# Tuning a minibinder against the ERG G domain

The starting design is a 72-residue minibinder with three helices, and it has no reliably predicted position on its target, the Era-type G domain of the GTP-binding protein ERG from Antirrhinum majus. All structures and binding effects here come from computation, not experiment.

Target sequence: KSLSVGIIGAPNAGKSALTNYIVGTKVSAVSRKTNTTTHEVLGVLTKRDTQICFFDTPGLMLKKSGIPYNDIKVRNESGWSSITLYDVLIVIFDVHRHLTRPDSRVVRLIERVGSVSSTSQKRVLCMNKVDLVTKKNDLVKVAKEFKDLPGYERHFMVSGLKGYGLKDLAQYLTEQAVK

Starting binder: FLSSSLLLQILQFMNLAEAIEHFKFLIAEAEQIAKKNGGKLSKKELKQFKKNKSKIKKAIREAKKKEKKKKQ

The two are predicted to dock like this:
């Protein structure tokens, strides 16, 4: 059984910390020889007969001007086409930053990914860095903000640093493994 | 209403005061939805409300136990 997982998020959203915790080892930057441009392997989880590969999607970039990725036709065409190739897509964002210094480009990316039509791909939203949120009722506020957004099968509240919620996420991914 | 899974994830982070505040939020949310529906929650809404209510009440009981131990 195998599963390919694409991870989408801003550079500081915690993609590496989340992946490292799930696989149980630090993931080194992929050498130039194995990944020339766009699809870096962040880690591999092996559990019995199941292998889950985690990929970074660096071809999807948010502009400082707030322009959604899909408005940049020529520059990022390969990035958008590649997100449909993964079995599961994880969209991760920093909940603490969202509460303290919100960025509309992040919300637009989440909305745009959710609107992509696919019959086979599953998408989940990961609200990361919950350990940094001091007023925990603010987590309810964020959860309600995104609860009705179309295109996401599951929502997770997690901490890549503390490991909160990551057992549930890893179990979900294992259940999605095919072949 | 929040799913039971996501609610449980959030509840594990709450102290007693936060859990009580969230219980009040749940009641207010149910009242608002009932108003929109002509005074009642649908069958599905009532089922979800009861699930969430039960989980929050359990979280409040557990938070009360933790505060009582700290005072000892």
């Amino acid at each position: 059984k195998s599963l390919s997982v694409g991870i989408i998020g801003a550079p500081n959203a915690g993609k590496s910390a989340l992946t490292n915790y799930i696989v149980g080892t630090k993931v080194s930057a992929v050498s130039r020889k194995t990944n020339t441009t766009t699809h870096e392997v962040l880690g591999v989880l092996t559990k019995r007969d199941t292998q889950i590969c985690f990929f970074d999607t660096p071809g999807l970039m948010l502009k400082k001007s707030g322009i959604p990725y899909n408005d940049i036709k020529v520059r990022n065409e390969s990035g958008w086409s590649s997100i449909t190739l993964y079995d599961v897509l994880i969209v991760i964002f920093d909940v603490h930053r969202h509460l303290t210094r919100p960025d509309s480009r992040v919300v637009r990316l989440i909305e745009r990914v959710g609107s992509v039509s696919s019959t086979s791909q599953k998408r989940v939203l990961c609200m990361n860095k919950v350990d940094l949120v001091t007023k925990k009722n603010d987590l309810v506020k964020v959860a309600k903000e995104f609860k009705d957004l179309p295109g996401y099968e599951r929502h997770f509240m997690v901490s890549g640093l503390k490991g909160y919620g990551l057992k549930d996420l890893a179990q979900y991914l294992t259940e999605q493994a095919v072949k | 209403f929040l799913s039971s899974s996501l609610l449980l994830q959030i509840l594990q982070f709450m102290n007693l005061a936060e859990a009580i505040e969230h219980f009040k939020f749940l009641i207010a949310e149910a009242e608002q939805i009932a108003k929109k529906n002509g005074g009642k929650l649908s069958k599905k809404e009532l089922k979800q409300f009861k699930k969430n209510k039960s989980k929050i009440k359990k979280a409040i009981r557990e938070a009360k136990k933790k505060e009582k131990k700290k005072k000892q």

## Round 1: Phe13Tyr

What does Phe13Tyr, an added hydroxyl on helix 1, do? It is predicted to improve binding slightly, and this design becomes the current lead. The binder now settles into place, with Tyr13 against the target's Val130, Lys136 and Tyr164 and hydrogen-bonded to the backbone of Met157. A ring with a polar tip may help fix its orientation.

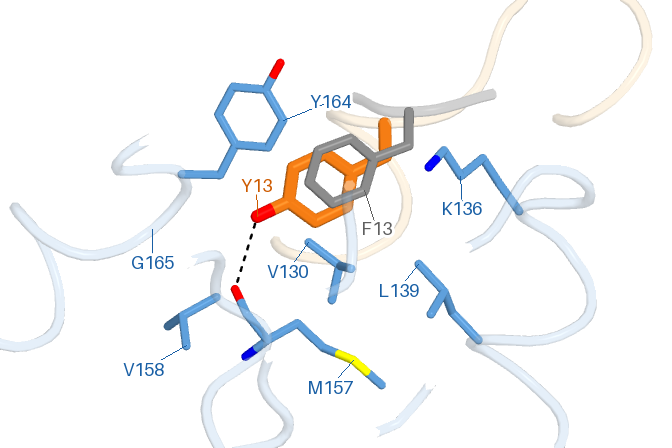
Phe13Tyr near target Val130, Lys136, Met157 and Tyr164, with the old side chain gray, the new orange and target residues blue. Only one of the repeated predictions is pictured each time, with dashes for its possible hydrogen bonds; a bond that most other predictions lack is treated as absent in the text.

## Round 2: His22Met

How does His22Met in helix 2 fare? Predicted binding is about the same, so the lead stands. Either side chain rests on target Val140, and although the binder's Tyr13 gains packing against target Met157, no clear benefit follows.

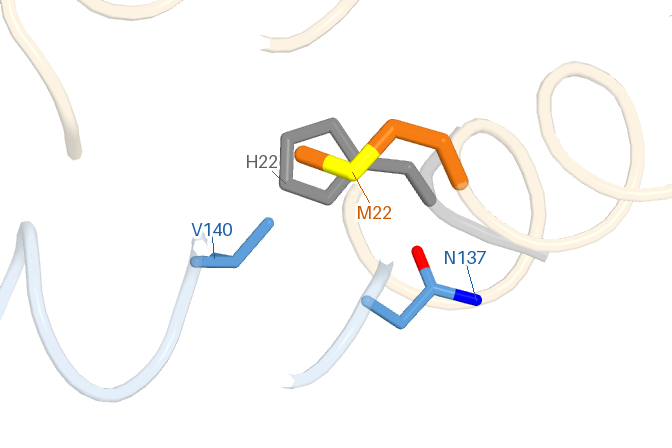
His22Met beside target Asn137 and Val140.

## Round 3: Leu6Met, Ile10Tyr and Phe25Gln

What happens when Leu6Met and Ile10Tyr in helix 1 join Phe25Gln in helix 2? The trio is predicted to impair binding and is dropped. In the lead, Leu6 meets target Ala143 and His155, Ile10 meets Leu139, Val140 and Met157, and Phe25 meets Lys144. The variant's placement is uncertain. Tyrosine may crowd isoleucine's nonpolar patch, but no swap can be blamed alone.

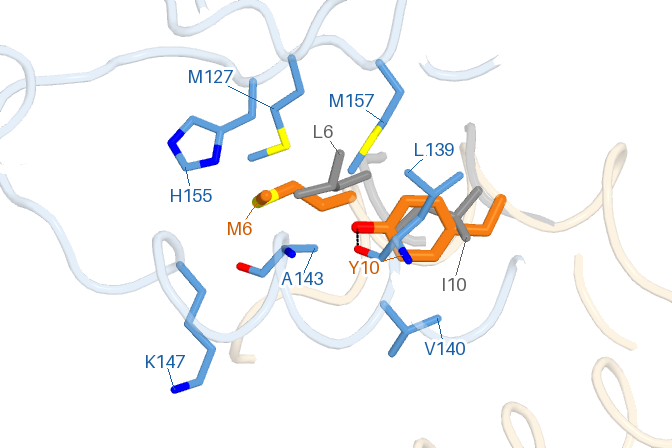
Ile10Tyr and Leu6Met among target Leu139, Val140, Ala143, His155 and Met157.

## Round 4: Met14Trp

What about Met14Trp, in the loop after helix 1? This design is predicted to bind more weakly, so methionine stays. Met14 lies against target Lys136 and Asn137, whereas the tryptophan version finds no dependable fit. Perhaps the rigid rings cannot follow a surface that a flexible chain can.

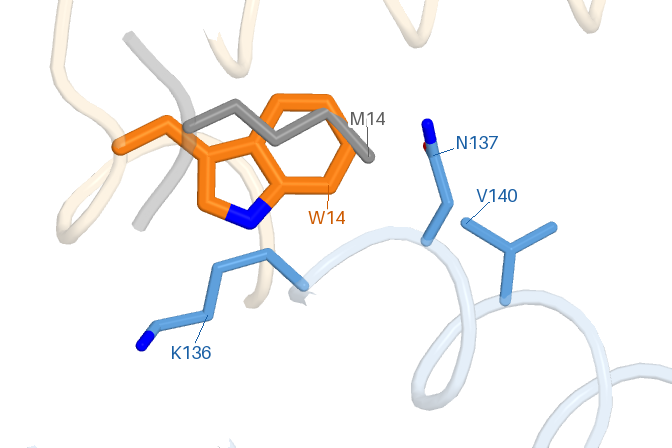
Met14Trp near target Lys136, Asn137 and Val140.

## Round 5: Ser5Gln

Does Ser5Gln, a longer polar side chain on helix 1, matter? Predicted binding hardly moves, and the lead is unchanged. Ser5 only grazes target Arg154, so there may be little to lose. With glutamine the pose is too uncertain for contacts to explain more.

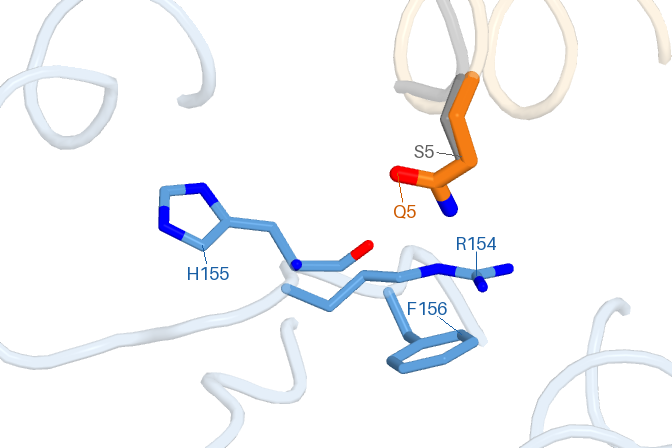
Ser5Gln beside target Arg154, His155 and Phe156.

## Round 6: Gln12Arg and Lys69Ala

What comes of Gln12Arg in helix 1 with Lys69Ala in helix 3? The pair leaves predicted binding essentially level and is not kept. Gln12 has no lasting partner, while Arg12 forms a salt bridge with target Asp168; position 69 engages nothing either way. The cost of drawing charges out of water may offset their attraction.

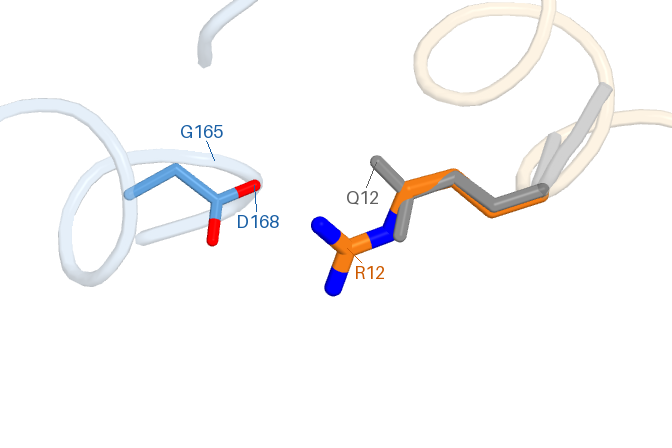
Gln12Arg with target Gly165 and Asp168.

## Round 7: Ile10Asp

How does the interface respond to Ile10Asp? The swap is predicted to impair binding, and isoleucine remains. Ile10 nestles among target Leu139, Val140 and Met157, but with aspartate the binder has no settled position. Those nonpolar side chains probably offer a carboxylate nothing to replace its surrounding water.

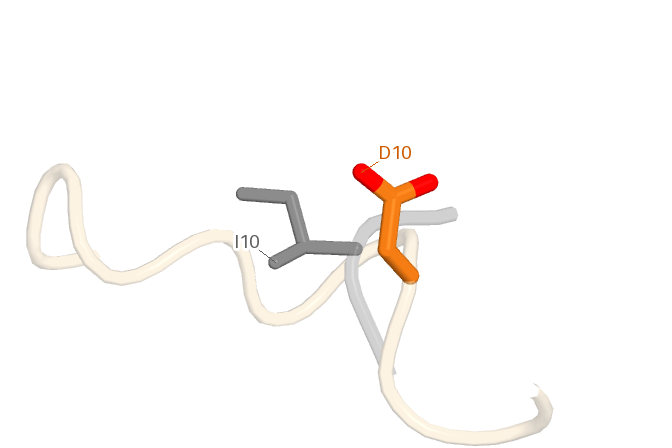
Ile10Asp, with the old binder laid onto the new pose and no target residue close enough to draw.

## Round 8: Tyr13Trp, Met14Lys and Glu29Asp

Where do Tyr13Trp, Met14Lys and Glu29Asp take the design? It is predicted to bind more weakly and is set aside. Its pose becomes unreliable, casting doubt on the contacts Tyr13 and Met14 supplied and on the salt bridge from Glu29, in helix 2, to target Lys144. A missing hydroxyl, a positive charge near target Lys136 or a shorter acid could each contribute.

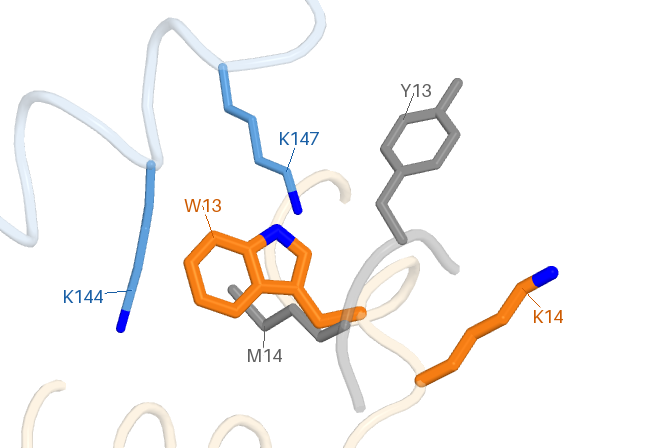
Tyr13Trp and Met14Lys, with the old binder laid onto the new pose and target Lys144 and Lys147 drawn.

## Round 9: Leu2Lys

What does Leu2Lys do in the binder's opening loop? Weaker binding is predicted, so leucine is retained. Leu2 leans on target Ala143 and Lys144, while the lysine variant cannot be placed with confidence. Lost nonpolar packing and repulsion from Lys144 are plausible causes.

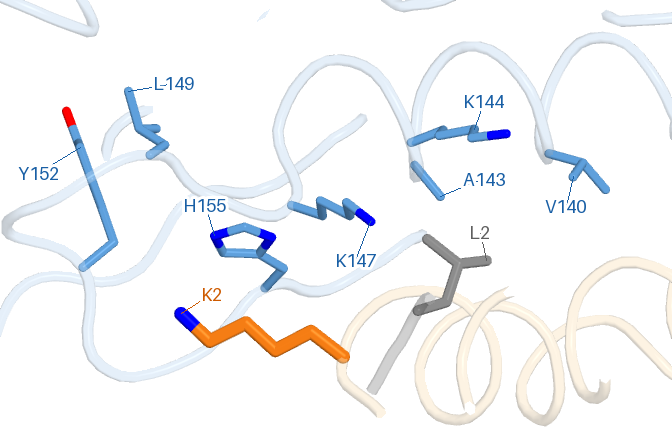
Leu2Lys near target Ala143, Lys144 and Lys147.

## Round 10: Ser5Asp, Gln12Arg and Leu26His

How do Ser5Asp, Gln12Arg and Leu26His fare together? They are predicted to improve binding greatly, and all three enter the current lead. Where Ser5 merely brushed target Arg154, Asp5 forms a salt bridge. Arg12 again pairs with target Asp168, and Tyr13 gains packing on target Met157. Position 26, in helix 2, has no stable contact before or after.

Since Arg12 brought no gain in round 6, Asp5 is a tempting explanation, but it is never tested alone and the swaps may cooperate.

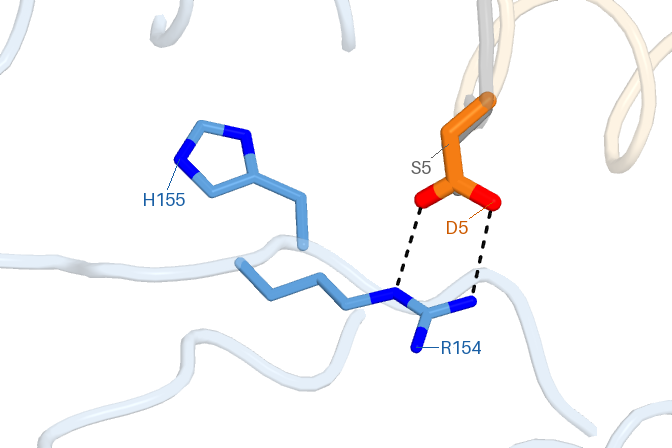
Ser5Asp beside target Arg154 and His155.

## Round 11: Ala59Gly

What is the effect of Ala59Gly in helix 3? It is predicted to impair binding and is discarded. Neither residue holds on to the target, yet the binder's Glu18 loses its backbone hydrogen bond to target Asn137. Glycine tends to loosen helices, so the effect may travel through the fold.

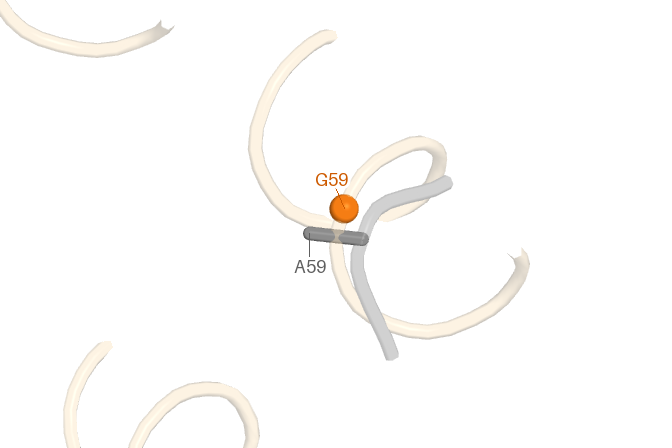
Ala59Gly, with no target residue near enough to show.

## Round 12: Met14Ser, Glu18Gln and Glu21Gln

What follows from Met14Ser with Glu18Gln and Glu21Gln in helix 2? The design is predicted to bind far more weakly, so the lead holds. In that lead, Met14 and Glu18 both engage target Lys136 and Asn137, and Glu21 hydrogen-bonds to Asn137. The variant has no trustworthy pose. Reduced packing and lost negative charge near Lys136 may both matter, though their shares are unknown.

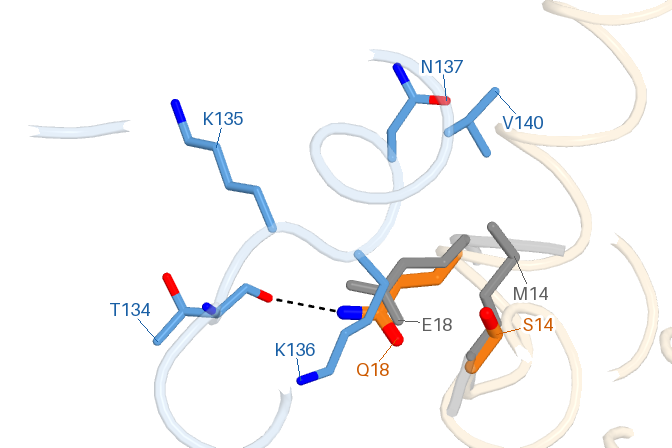
Glu18Gln and Met14Ser near target Lys135, Lys136 and Asn137.

## Round 13: Phe1Glu

And Phe1Glu, at the tip of the opening loop? This swap is predicted to impair binding severely, and phenylalanine stays. Phe1 only skims target Lys147, yet glutamate, which might seem a natural partner for lysine, leaves the binder's position unresolved. So faint a contact does not explain so large a loss.

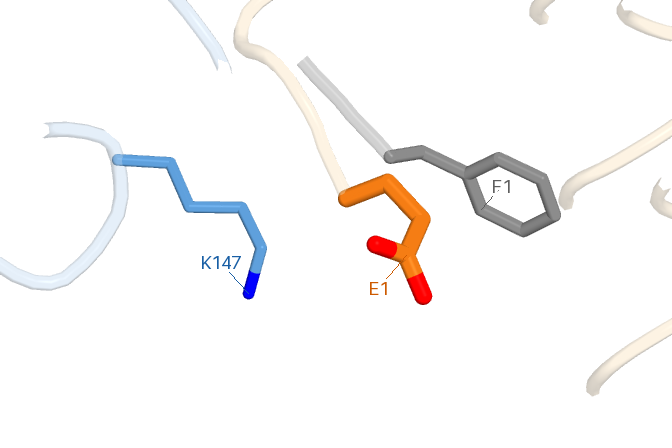
Phe1Glu with target Lys147.

## Round 14: Leu6Ile and His22Leu

What do Leu6Ile and His22Leu bring? The design is predicted to bind slightly more tightly and becomes the current lead. Position 6 keeps target His155 while trading Ala143 for Met157, and Leu22 rests on target Val140 as histidine did. These branched nonpolar shapes may fit a little better, but neither swap is isolated.

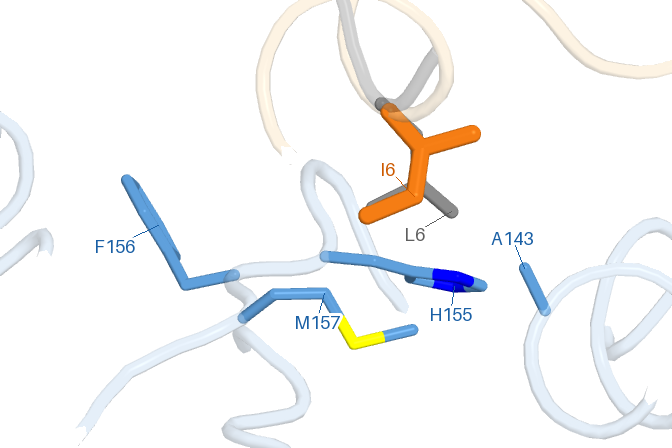
Leu6Ile among target Ala143, His155, Phe156 and Met157.

## Round 15: Phe25Leu

How does Phe25Leu, which removes a ring from helix 2, turn out? It is predicted to improve binding slightly and is kept. Phe25 lay against target Lys144, whereas Leu25 makes only glancing contact with target Asn137. The contacts offer no clear reason for the gain.

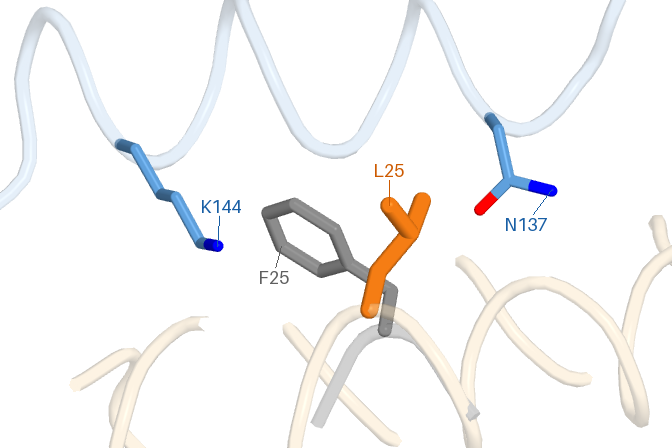
Phe25Leu near target Asn137 and Lys144.

## What this target wants

The best design overall carries Ser5Asp, Leu6Ile, Gln12Arg, Phe13Tyr, His22Leu, Phe25Leu and Leu26His. It is predicted to bind far more tightly than the start, with moderate confidence in the modelled interface.

Final binder: FLSSDILLQILRYMNLAEAIELFKLHIAEAEQIAKKNGGKLSKKELKQFKKNKSKIKKAIREAKKKEKKKKQ

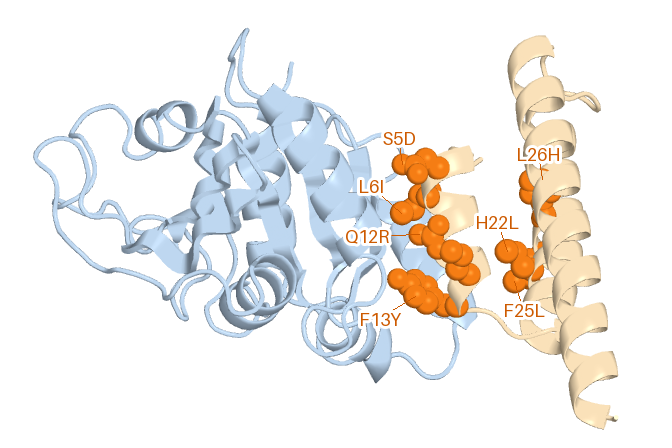
The final complex, with the target pale blue, the binder pale orange and side chains that differ from the start as orange spheres.

The predictions favor a nonpolar center, with the binder's Leu2, Ile6, Ile10 and Leu22 covering the target surface around Leu139, Val140, Ala143 and Met157. Position 13 suits tyrosine, which both packs and hydrogen-bonds to the target backbone. The binder's Gln9, never varied, also bonds to that backbone, at His155 and Met157.

Around this center, the favored design matches charges: binder Asp5 with target Arg154, Arg12 with Asp168, and Glu29 with Lys144. It also keeps flexible Met14 and acidic Glu18 against target Lys136 and Asn137.

The predictions disfavor the charged replacements tried at binder positions 1, 2 and 10, tryptophan at 14 and glycine at 59. They also counsel against judging by contacts alone, since a new salt bridge can come without any gain and a residue away from the interface can still matter.